Side-chain replacements in an antibody Fv modelled against a Listeria transcriptional regulator

The target is a helix-turn-helix transcriptional regulator from Listeria, or possibly one domain of it: MEAKQTFSAKYNVPEIEKIKMELIVEIIKLRKQAKLSQKELAEKCGMKQPQLAKIEDLDGNPTIETLLRVLVVFHKKLVVA

The starting binder is an antibody Fv: VH: QVQLVQSGAEVKKPGSSVKVSCKASGGTFSSNTISWVRQAPGQGLEWMGWILRNVGFANYAQKFQGRVIITADESSNTAYMELNSLKSEDTAVYYCAKKRFYEDSSGDPYSTGALAIWGQGTMVTVSS VL: DIVLTQTPLSLPVSLGDQASISCRSSQSLLNSDPYGYVHWYLQKPGQSPKLLIYKTSNRLSGVPDRFSGSGSGTDFTLKISRVEAEDLGVYFCSQIGNFFASTFGAGTKLELK

Predicted starting complex, target first:
């Protein structure tokens, strides 16, 4: 039996989504540690609260650039290891 | 008003596979994640995994890794859970479930994170 | 892996009694963020689970105020101040862990004496 794969399933799309999910989890932790509401963090990031709410709930499908905009508020950066 | 409607009960032999469907009715799924939870007779709830519908990425409980496949068809508003290599201990009611967004007093959306909307369940019986 | 332990597993009551159900996490939920919360569900015979309390203490709209949730860290509690017939069934606690994986307690059956 042969299963067809989409280009995204074949070429690291699951790995990219896994990385995004890990970043979202880190953003939630940082926001809670700073005792910020979603609204307060969204304002600091220059986005609307509904956008941040959907991101944190895995409903937003953010770009890596969007996630970086949030991480910069916490003075965090991505590194290649 | 959104309801999750699941496919009907199934009787299966050991070693076979089952594929349960879950269709959003009265609206769309509205949330990106759809989760699958099962319940053996007289037992508790057991999380199996979820899918991100927009990209088809699924995350599975360790116990089911390698036996479960969760998929979605966006054009039909339907999610699927396939469980392979069935054993008698896989006899259970299988549920799909999703989160729900609410509005605060300012009209801003939020999510509980919890599974607020459940399908009616699909009984799968595995017997010789 | 986090284990949620519910006690008691069976809770016989008379109507009008106060009921208290415990959910204990094998690890502090604050350390297993992103959420650090417990949710409570009621499952009546032949029905799907129904969400009652989210984020430890928040009642969903339409849930009577006789239900209250509390706790943090490892110890969480659901209380029913005056049990009514419609409250009978099995109560489950749950939490959401790493990569949004869900964990459920084994359930507590609230039943008439």
């Amino acid at each position: 039996m042969e299963a067809k794969q989409t280009f995204s399933a074949k070429y690291n799309v699951p790995e990219i989504e896994k990385i995004k999910m890990e970043l979202i989890v880190e953003i939630i932790k940082l926001r809670k540690q700073a005792k910020l509401s979603q609204k307060e963090l969204a304002e600091k990031c220059g986005m609307k609260q509904p956008q941040l709410a959907k991101i944190e709930d895995l409903d937003g499908n953010p770009t890596i650039e969007t996630l970086l905009r949030v991480l910069v508020v916490f003075h965090k950066k991505l590194v290649v290891a | 008003q959104v309801q999750l409607v699941q496919s009907g009960a199934e009787v299966k032999k050991p070693g076979s596979s089952v594929k349960v469907s879950c269709k959003a009715s009265g609206g769309t799924f509205s949330s990106n994640t759809i989760s699958w939870v099962r319940q053996a007779p007289g037992q508790g709830l057991e999380w199996m995994g979820w899918i991100l519908r927009n990209v088809g990425f699924a995350n599975y409980a360790q116990k089911f890794q390698g036996r479960v496949i969760i998929t979605a068809d966006e054009s039909s508003n339907t999610a699927y859970m396939e469980l392979n290599s069935l054993k008698s201990e896989d006899t259970a009611v299988y549920y799909c479930a999703k989160k729900r967004f609410y509005e605060d007093s300012s009209g801003d959306p939020y999510s509980t994170g919890a599974l607020a909307i459940w399908g009616q369940g699909t009984m799968v019986t595995v017997s010789s | 892996d986090i284990v949620l332990t519910q006690t008691p597993l069976s809770l016989p009551v008379s109507l009008g009694d106060q009921a208290s159900i415990s959910c204990r996490s094998s690890q502090s939920l604050l350390n297993s963020d992103p959420y650090g919360y417990v949710h409570w569900y009621l499952q009546k015979p032949g029905q799907s689970p129904k969400l009652l309390i989210y984020k430890t203490s928040n009642r969903l709209s339409g849930v009577p105020d006789r239900f209250s949730g509390s706790g943090s860290g490892t110890d969480f509690t659901l209380k029913i101040s005056r049990v009514e017939a419609e409250d009978l069934g099995v109560y489950f606690c749950s939490q959401i862990g790493n990569f949004f994986a869900s964990t459920f307690g084994a359930g507590t059956k609230l039943e008439l004496k």

Residues are numbered sequentially along each chain. All structures and binding effects described here are computed predictions, and none has been measured experimentally.

The site has a hydrophobic part, including target M21, V25, I28 and L58, and a more polar part that runs from target Q49 along a helix to D57 and into the loop carrying D59. In the starting model, heavy-chain W50 and light-chain F99 and F100 lie against the hydrophobic part, while CDR-H1 and CDR-H3 meet the polar part. Each design makes one replacement in the baseline, meaning the best design so far, and is compared with it.

Replacement of F to W at heavy-chain position 101, in CDR-H3, is predicted to be beneficial. The phenylalanine rests against target K54 and D59. Tryptophan keeps both contacts, extends to A53 and D57, and forms a hydrogen bond with D59. Its larger ring system and NH donor probably suit a surface that offers both room for packing and an acidic partner. This design becomes the baseline.

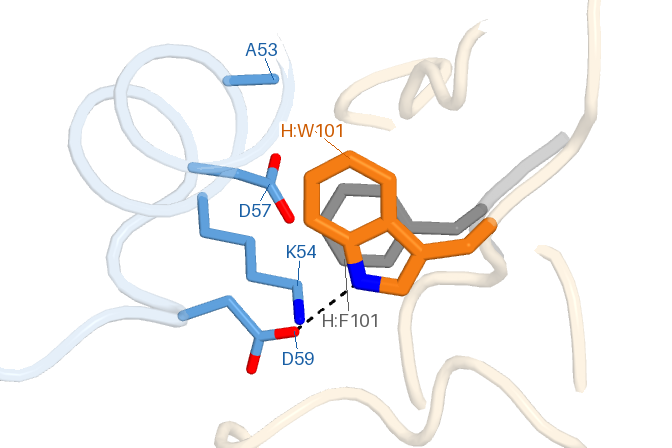
F to W at heavy-chain position 101, with the old side chain in gray, the new one in orange and target A53, K54, D57 and D59 in blue. The close-ups each come from a single predicted structure, whose polar contacts are dashed; the text goes by what most predictions agree on, which may be fewer bonds.

The design with K to Y at heavy-chain position 99 is predicted to bind more weakly. This CDR-H3 lysine forms a salt bridge with target D57 and a hydrogen bond to its backbone, whereas tyrosine only grazes that residue. Heavy-chain W101 also loses its packing against target D57 and D59. A positive charge appears to help seat the loop on this acidic patch, and lysine is retained.

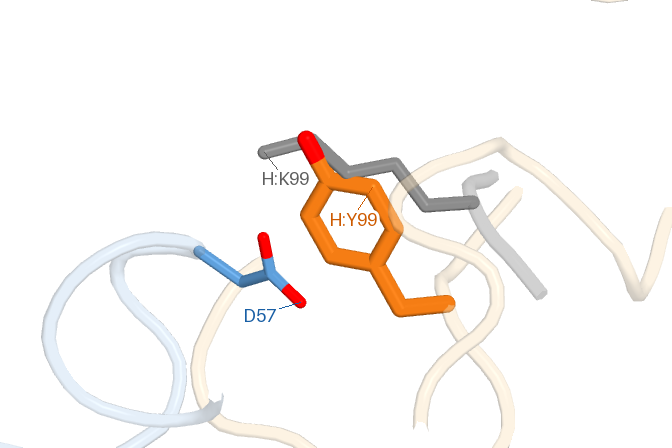
K to Y at heavy-chain position 99, shown with target D57.

With P to I at heavy-chain position 109, also in CDR-H3, the design is superior by the score. Both residues make a backbone hydrogen bond to target Q49 and touch P50, but isoleucine also reaches A53 and K54. The neighbouring heavy-chain D108 gains contact with target Q49. The branched hydrocarbon side chain covers more of the helix face, which plausibly accounts for the gain. The replacement is carried forward.

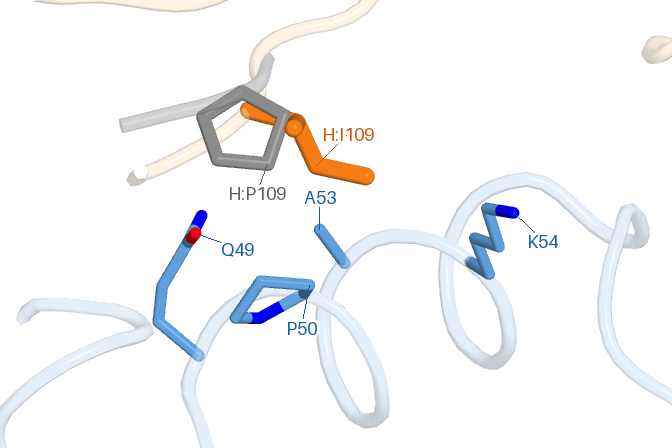
P to I at heavy-chain position 109, shown with target Q49, P50, A53 and K54.

In CDR-L3, F to L at light-chain position 99 is predicted to be neutral. Phenylalanine lies against target M21 and E22, and the smaller leucine keeps only M21. The ring and its contact with E22 therefore seem to add little. The baseline is unchanged.

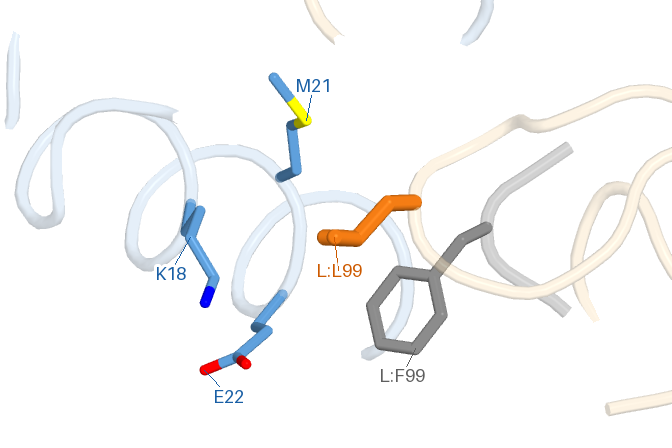
F to L at light-chain position 99, shown with target K18, M21 and E22.

The design with N to L at heavy-chain position 54, in CDR-H2, is predicted to bind more tightly. Asparagine makes only marginal contact with target G60 and N61, while leucine settles against N61. Heavy-chain N32 gains a hydrogen bond to the backbone of target G60, and heavy-chain K99 gains contact with target D59, although some packing on D57 and E22 is lost elsewhere. The benefit may come from a closer fit along the target loop as well as from the leucine itself. This replacement joins the baseline.

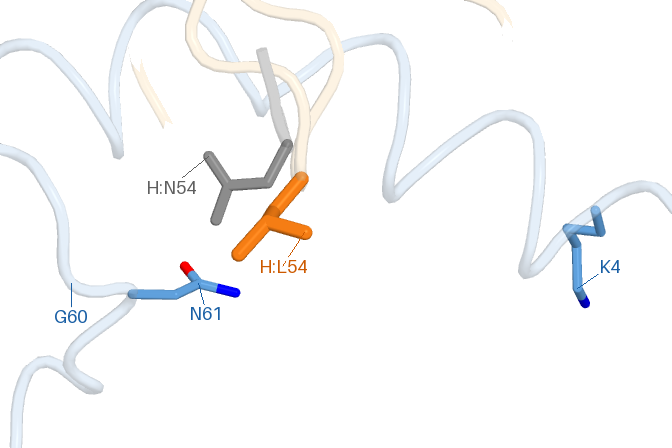
N to L at heavy-chain position 54, shown with target K4, G60 and N61.

Replacement of I to K at heavy-chain position 109 is predicted to be strongly deleterious. The backbone hydrogen bond to target Q49 survives, but packing against P50, A53 and K54 disappears, and heavy-chain T33 loses a hydrogen bond to target D59. New contacts from light-chain Y35 do not compensate. Lost helix coverage is a likely cause, perhaps compounded by placing a positive charge near target K54. Isoleucine stays.

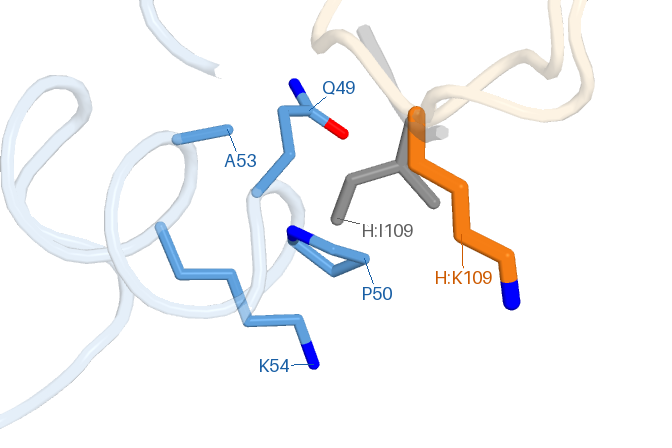
I to K at heavy-chain position 109, shown with target Q49, P50, A53 and K54.

In CDR-H1, T to H at heavy-chain position 33 gives a design that is about equal by the score. Threonine forms hydrogen bonds with target D59 through both backbone and side chain. Histidine keeps the backbone bond and exchanges the other for packing against target L58, apparently an even trade. It is not adopted.

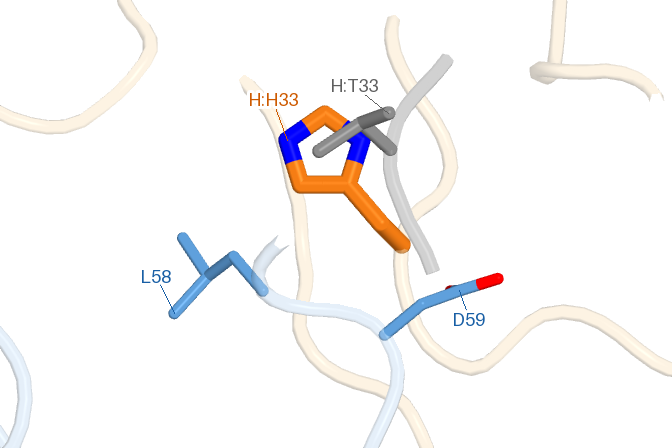
T to H at heavy-chain position 33, shown with target L58 and D59.

Replacement of F to K at light-chain position 99 leaves predicted binding essentially unchanged. In the current baseline the ring touches target K18 and M21, whereas lysine has no persistent target contact. That these contacts can go at no evident cost suggests the position contributes little. The baseline keeps phenylalanine.

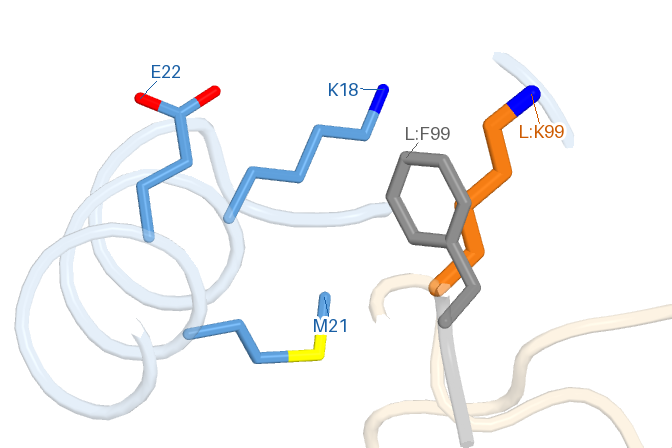
F to K at light-chain position 99, shown with target K18, M21 and E22.

Also in CDR-L3, F to Y at light-chain position 100 is predicted to be neutral. Phenylalanine sits against target V25 and L58. Tyrosine keeps L58 and gives up V25 for packing and a hydrogen bond with D57, while heavy-chain W50 loses contact with target L58. The polar gain may simply offset the hydrophobic losses, and the baseline stands.

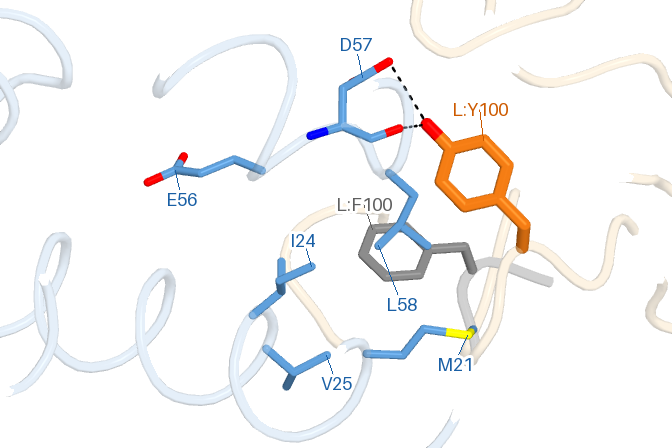
F to Y at light-chain position 100, shown with target M21, I24, V25, E56, D57 and L58.

The design with S to D at light-chain position 32, in CDR-L1, is predicted to bind about as well as the baseline. Serine has no stable contact with the target, and aspartate only brushes target K29. The opposite charges form no salt bridge, which may explain the lack of effect. Serine is retained.

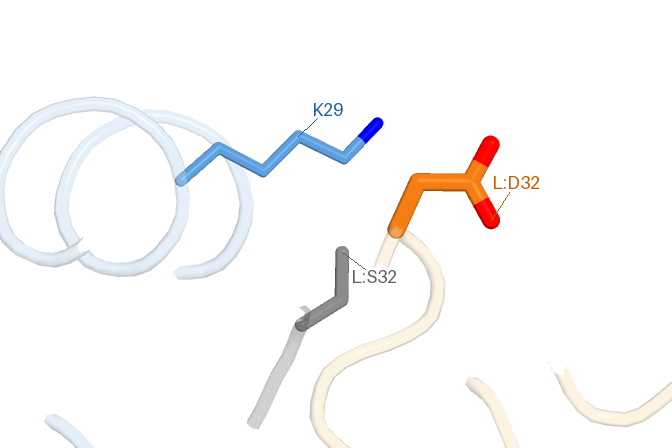
S to D at light-chain position 32, shown with target K29.

With L to Y at heavy-chain position 52, in CDR-H2, the design is inferior by the score. Leucine makes a hydrophobic contact with target L58. Tyrosine instead lies against target D59 and G60 and forms hydrogen bonds to the backbone of G60 and N61. Around it, heavy-chain N32 shifts a hydrogen bond from the backbone of target G60 to that of D59, and heavy-chain T33 and K99 each lose an interaction with D59. The larger ring seems to disturb the existing fit by more than its new bonds repay, so leucine stays.

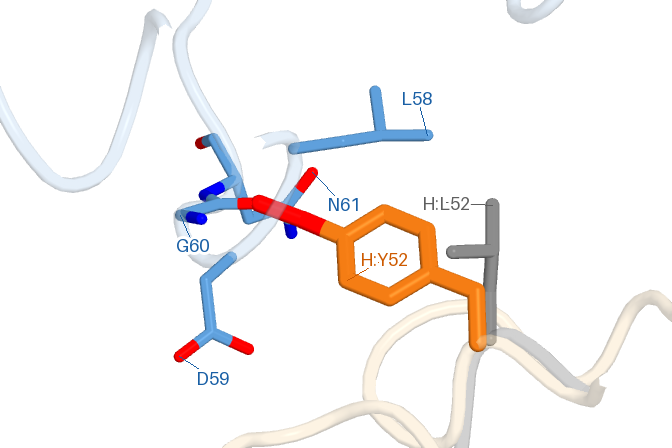
L to Y at heavy-chain position 52, with the old binder overlaid on the new pose beside target L58, D59, G60 and N61.

Replacement of F to Y at light-chain position 99 is predicted to be neutral. Tyrosine keeps the contact with target M21 but not K18, and its hydroxyl finds no hydrogen-bond partner on the target. Light-chain F100 also loses contact with target V25 without evident penalty. The replacement is not kept.

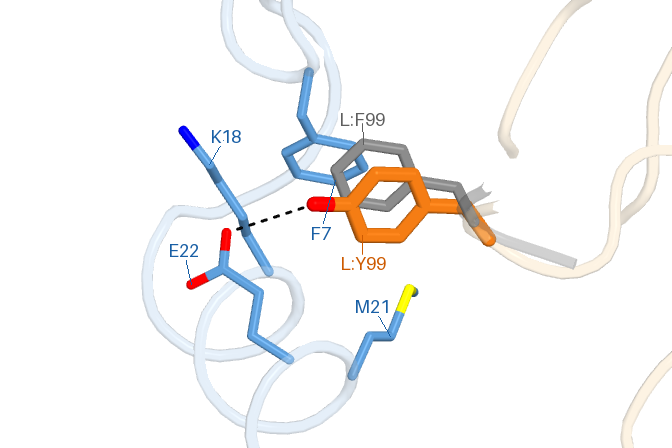
F to Y at light-chain position 99, with the old binder overlaid on the new pose beside target F7, K18, M21 and E22.

In CDR-L1, Y to F at light-chain position 35 is level with the baseline by the score. Without the hydroxyl, the ring contacts target I28 in place of V25. One hydrophobic partner appears to serve as well as the other, and tyrosine remains.

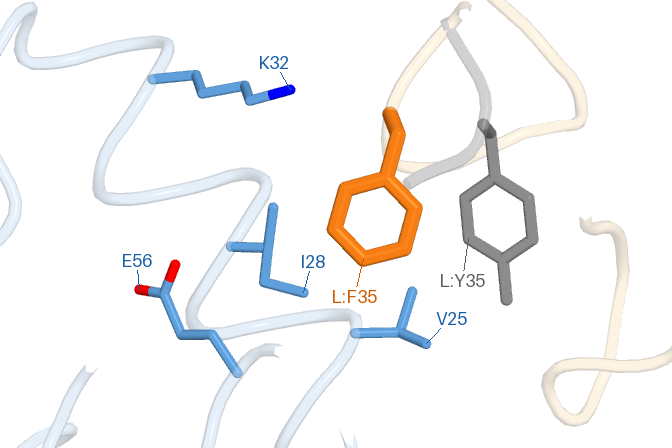
Y to F at light-chain position 35, shown with target V25, I28, K32 and E56.

Replacement of D to V at light-chain position 33, in the same loop, has little effect on predicted binding. Aspartate skims target I28 and K32, whereas valine rests against V25. Heavy-chain N32 meanwhile loses its hydrogen bond to the backbone of target G60, which may cancel any hydrophobic gain. The baseline does not change.

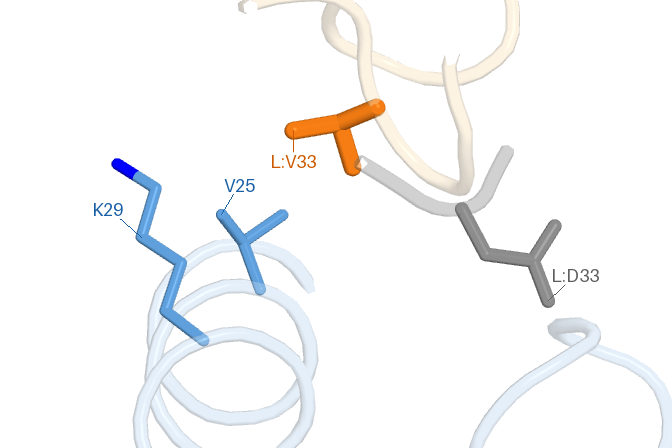
D to V at light-chain position 33, with the old binder overlaid on the new pose beside target V25 and K29.

The design with F to D at light-chain position 99 is predicted to bind much as the baseline does. Packing against target K18 and M21 dwindles to a glancing contact with M21. Aliphatic, aromatic, basic and acidic residues thus fare alike here, consistent with a dispensable side chain. Phenylalanine is left in place.

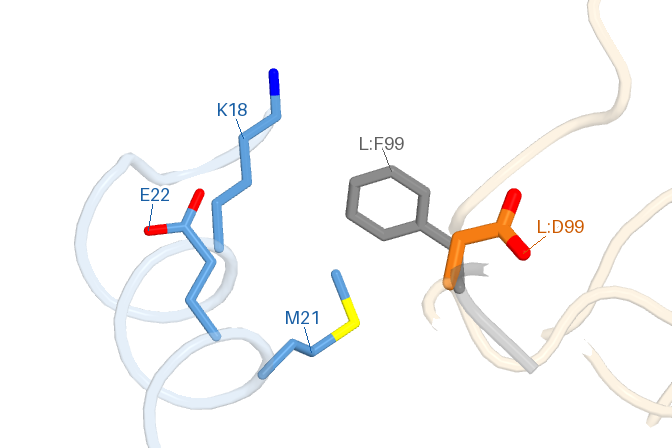
F to D at light-chain position 99, shown with target K18, M21 and E22.

Replacement of I to P at heavy-chain position 109, which restores the starting residue, is predicted to be strongly deleterious. Proline keeps the backbone hydrogen bond to target Q49 and the contact with P50 but loses A53 and K54. Heavy-chain T33 and K99 also lose their interactions with target D59, despite gains elsewhere by heavy-chain S111 and light-chain Y35. Proline and lysine both give up A53 and K54, which points to this packing as the advantage of isoleucine. The reversion is discarded.

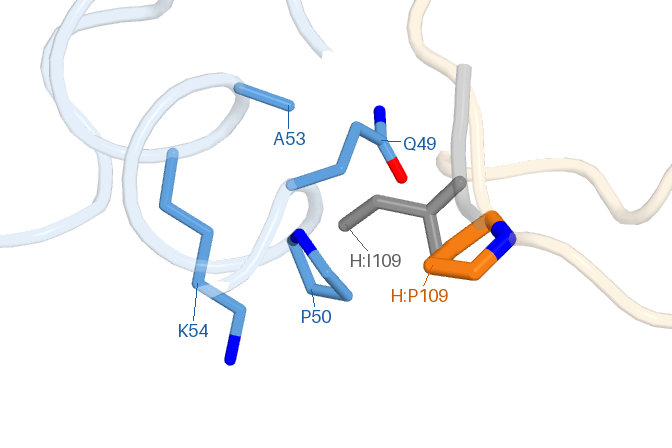
I to P at heavy-chain position 109, shown with target Q49, P50, A53 and K54.

The best design overall carries three heavy-chain replacements: N to L at position 54, F to W at position 101 and P to I at position 109. It is far superior to the starting design by the score, and its interface is predicted with moderate confidence.

Its sequence is: VH: QVQLVQSGAEVKKPGSSVKVSCKASGGTFSSNTISWVRQAPGQGLEWMGWILRLVGFANYAQKFQGRVIITADESSNTAYMELNSLKSEDTAVYYCAKKRWYEDSSGDIYSTGALAIWGQGTMVTVSS VL: DIVLTQTPLSLPVSLGDQASISCRSSQSLLNSDPYGYVHWYLQKPGQSPKLLIYKTSNRLSGVPDRFSGSGSGTDFTLKISRVEAEDLGVYFCSQIGNFFASTFGAGTKLELK

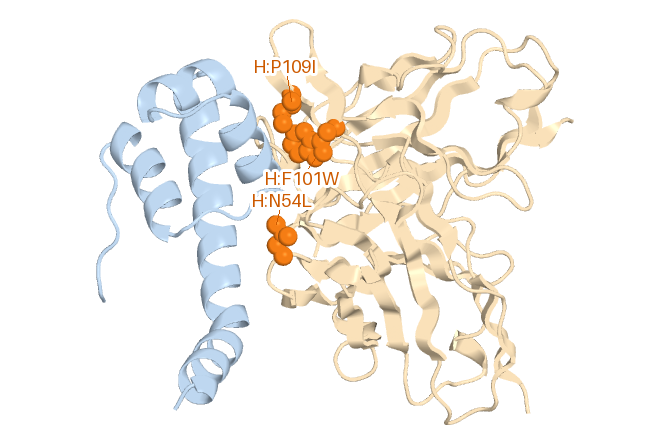
The whole final complex, with the target in pale blue, the binder in pale orange and the side chains that differ from the start as orange spheres.

Against this target, the predictions favor a heavy chain that fits closely along the stretch from target Q49 to N61. In CDR-H3, they favor a positive charge at heavy-chain position 99 to pair with target D57, a large aromatic hydrogen-bond donor at position 101 to reach target D59, and a branched hydrophobic residue at position 109 to cover target P50, A53 and K54. In CDR-H2, they favor leucine at heavy-chain positions 52 and 54, against target L58 and N61 respectively. Hydrogen bonds from CDR-H1 to target D59 and aromatic packing by heavy-chain W50 and F57 on target M21 accompany these contacts, although the latter two positions are untested.

The replacements to avoid, by the same predictions, are tyrosine at heavy-chain positions 52 and 99 and lysine or proline at heavy-chain position 109. An added hydrogen bond is not enough in itself when existing contacts are displaced. Light-chain positions 32, 33, 35, 99 and 100 tolerate the replacements tried, but none offers a predicted gain.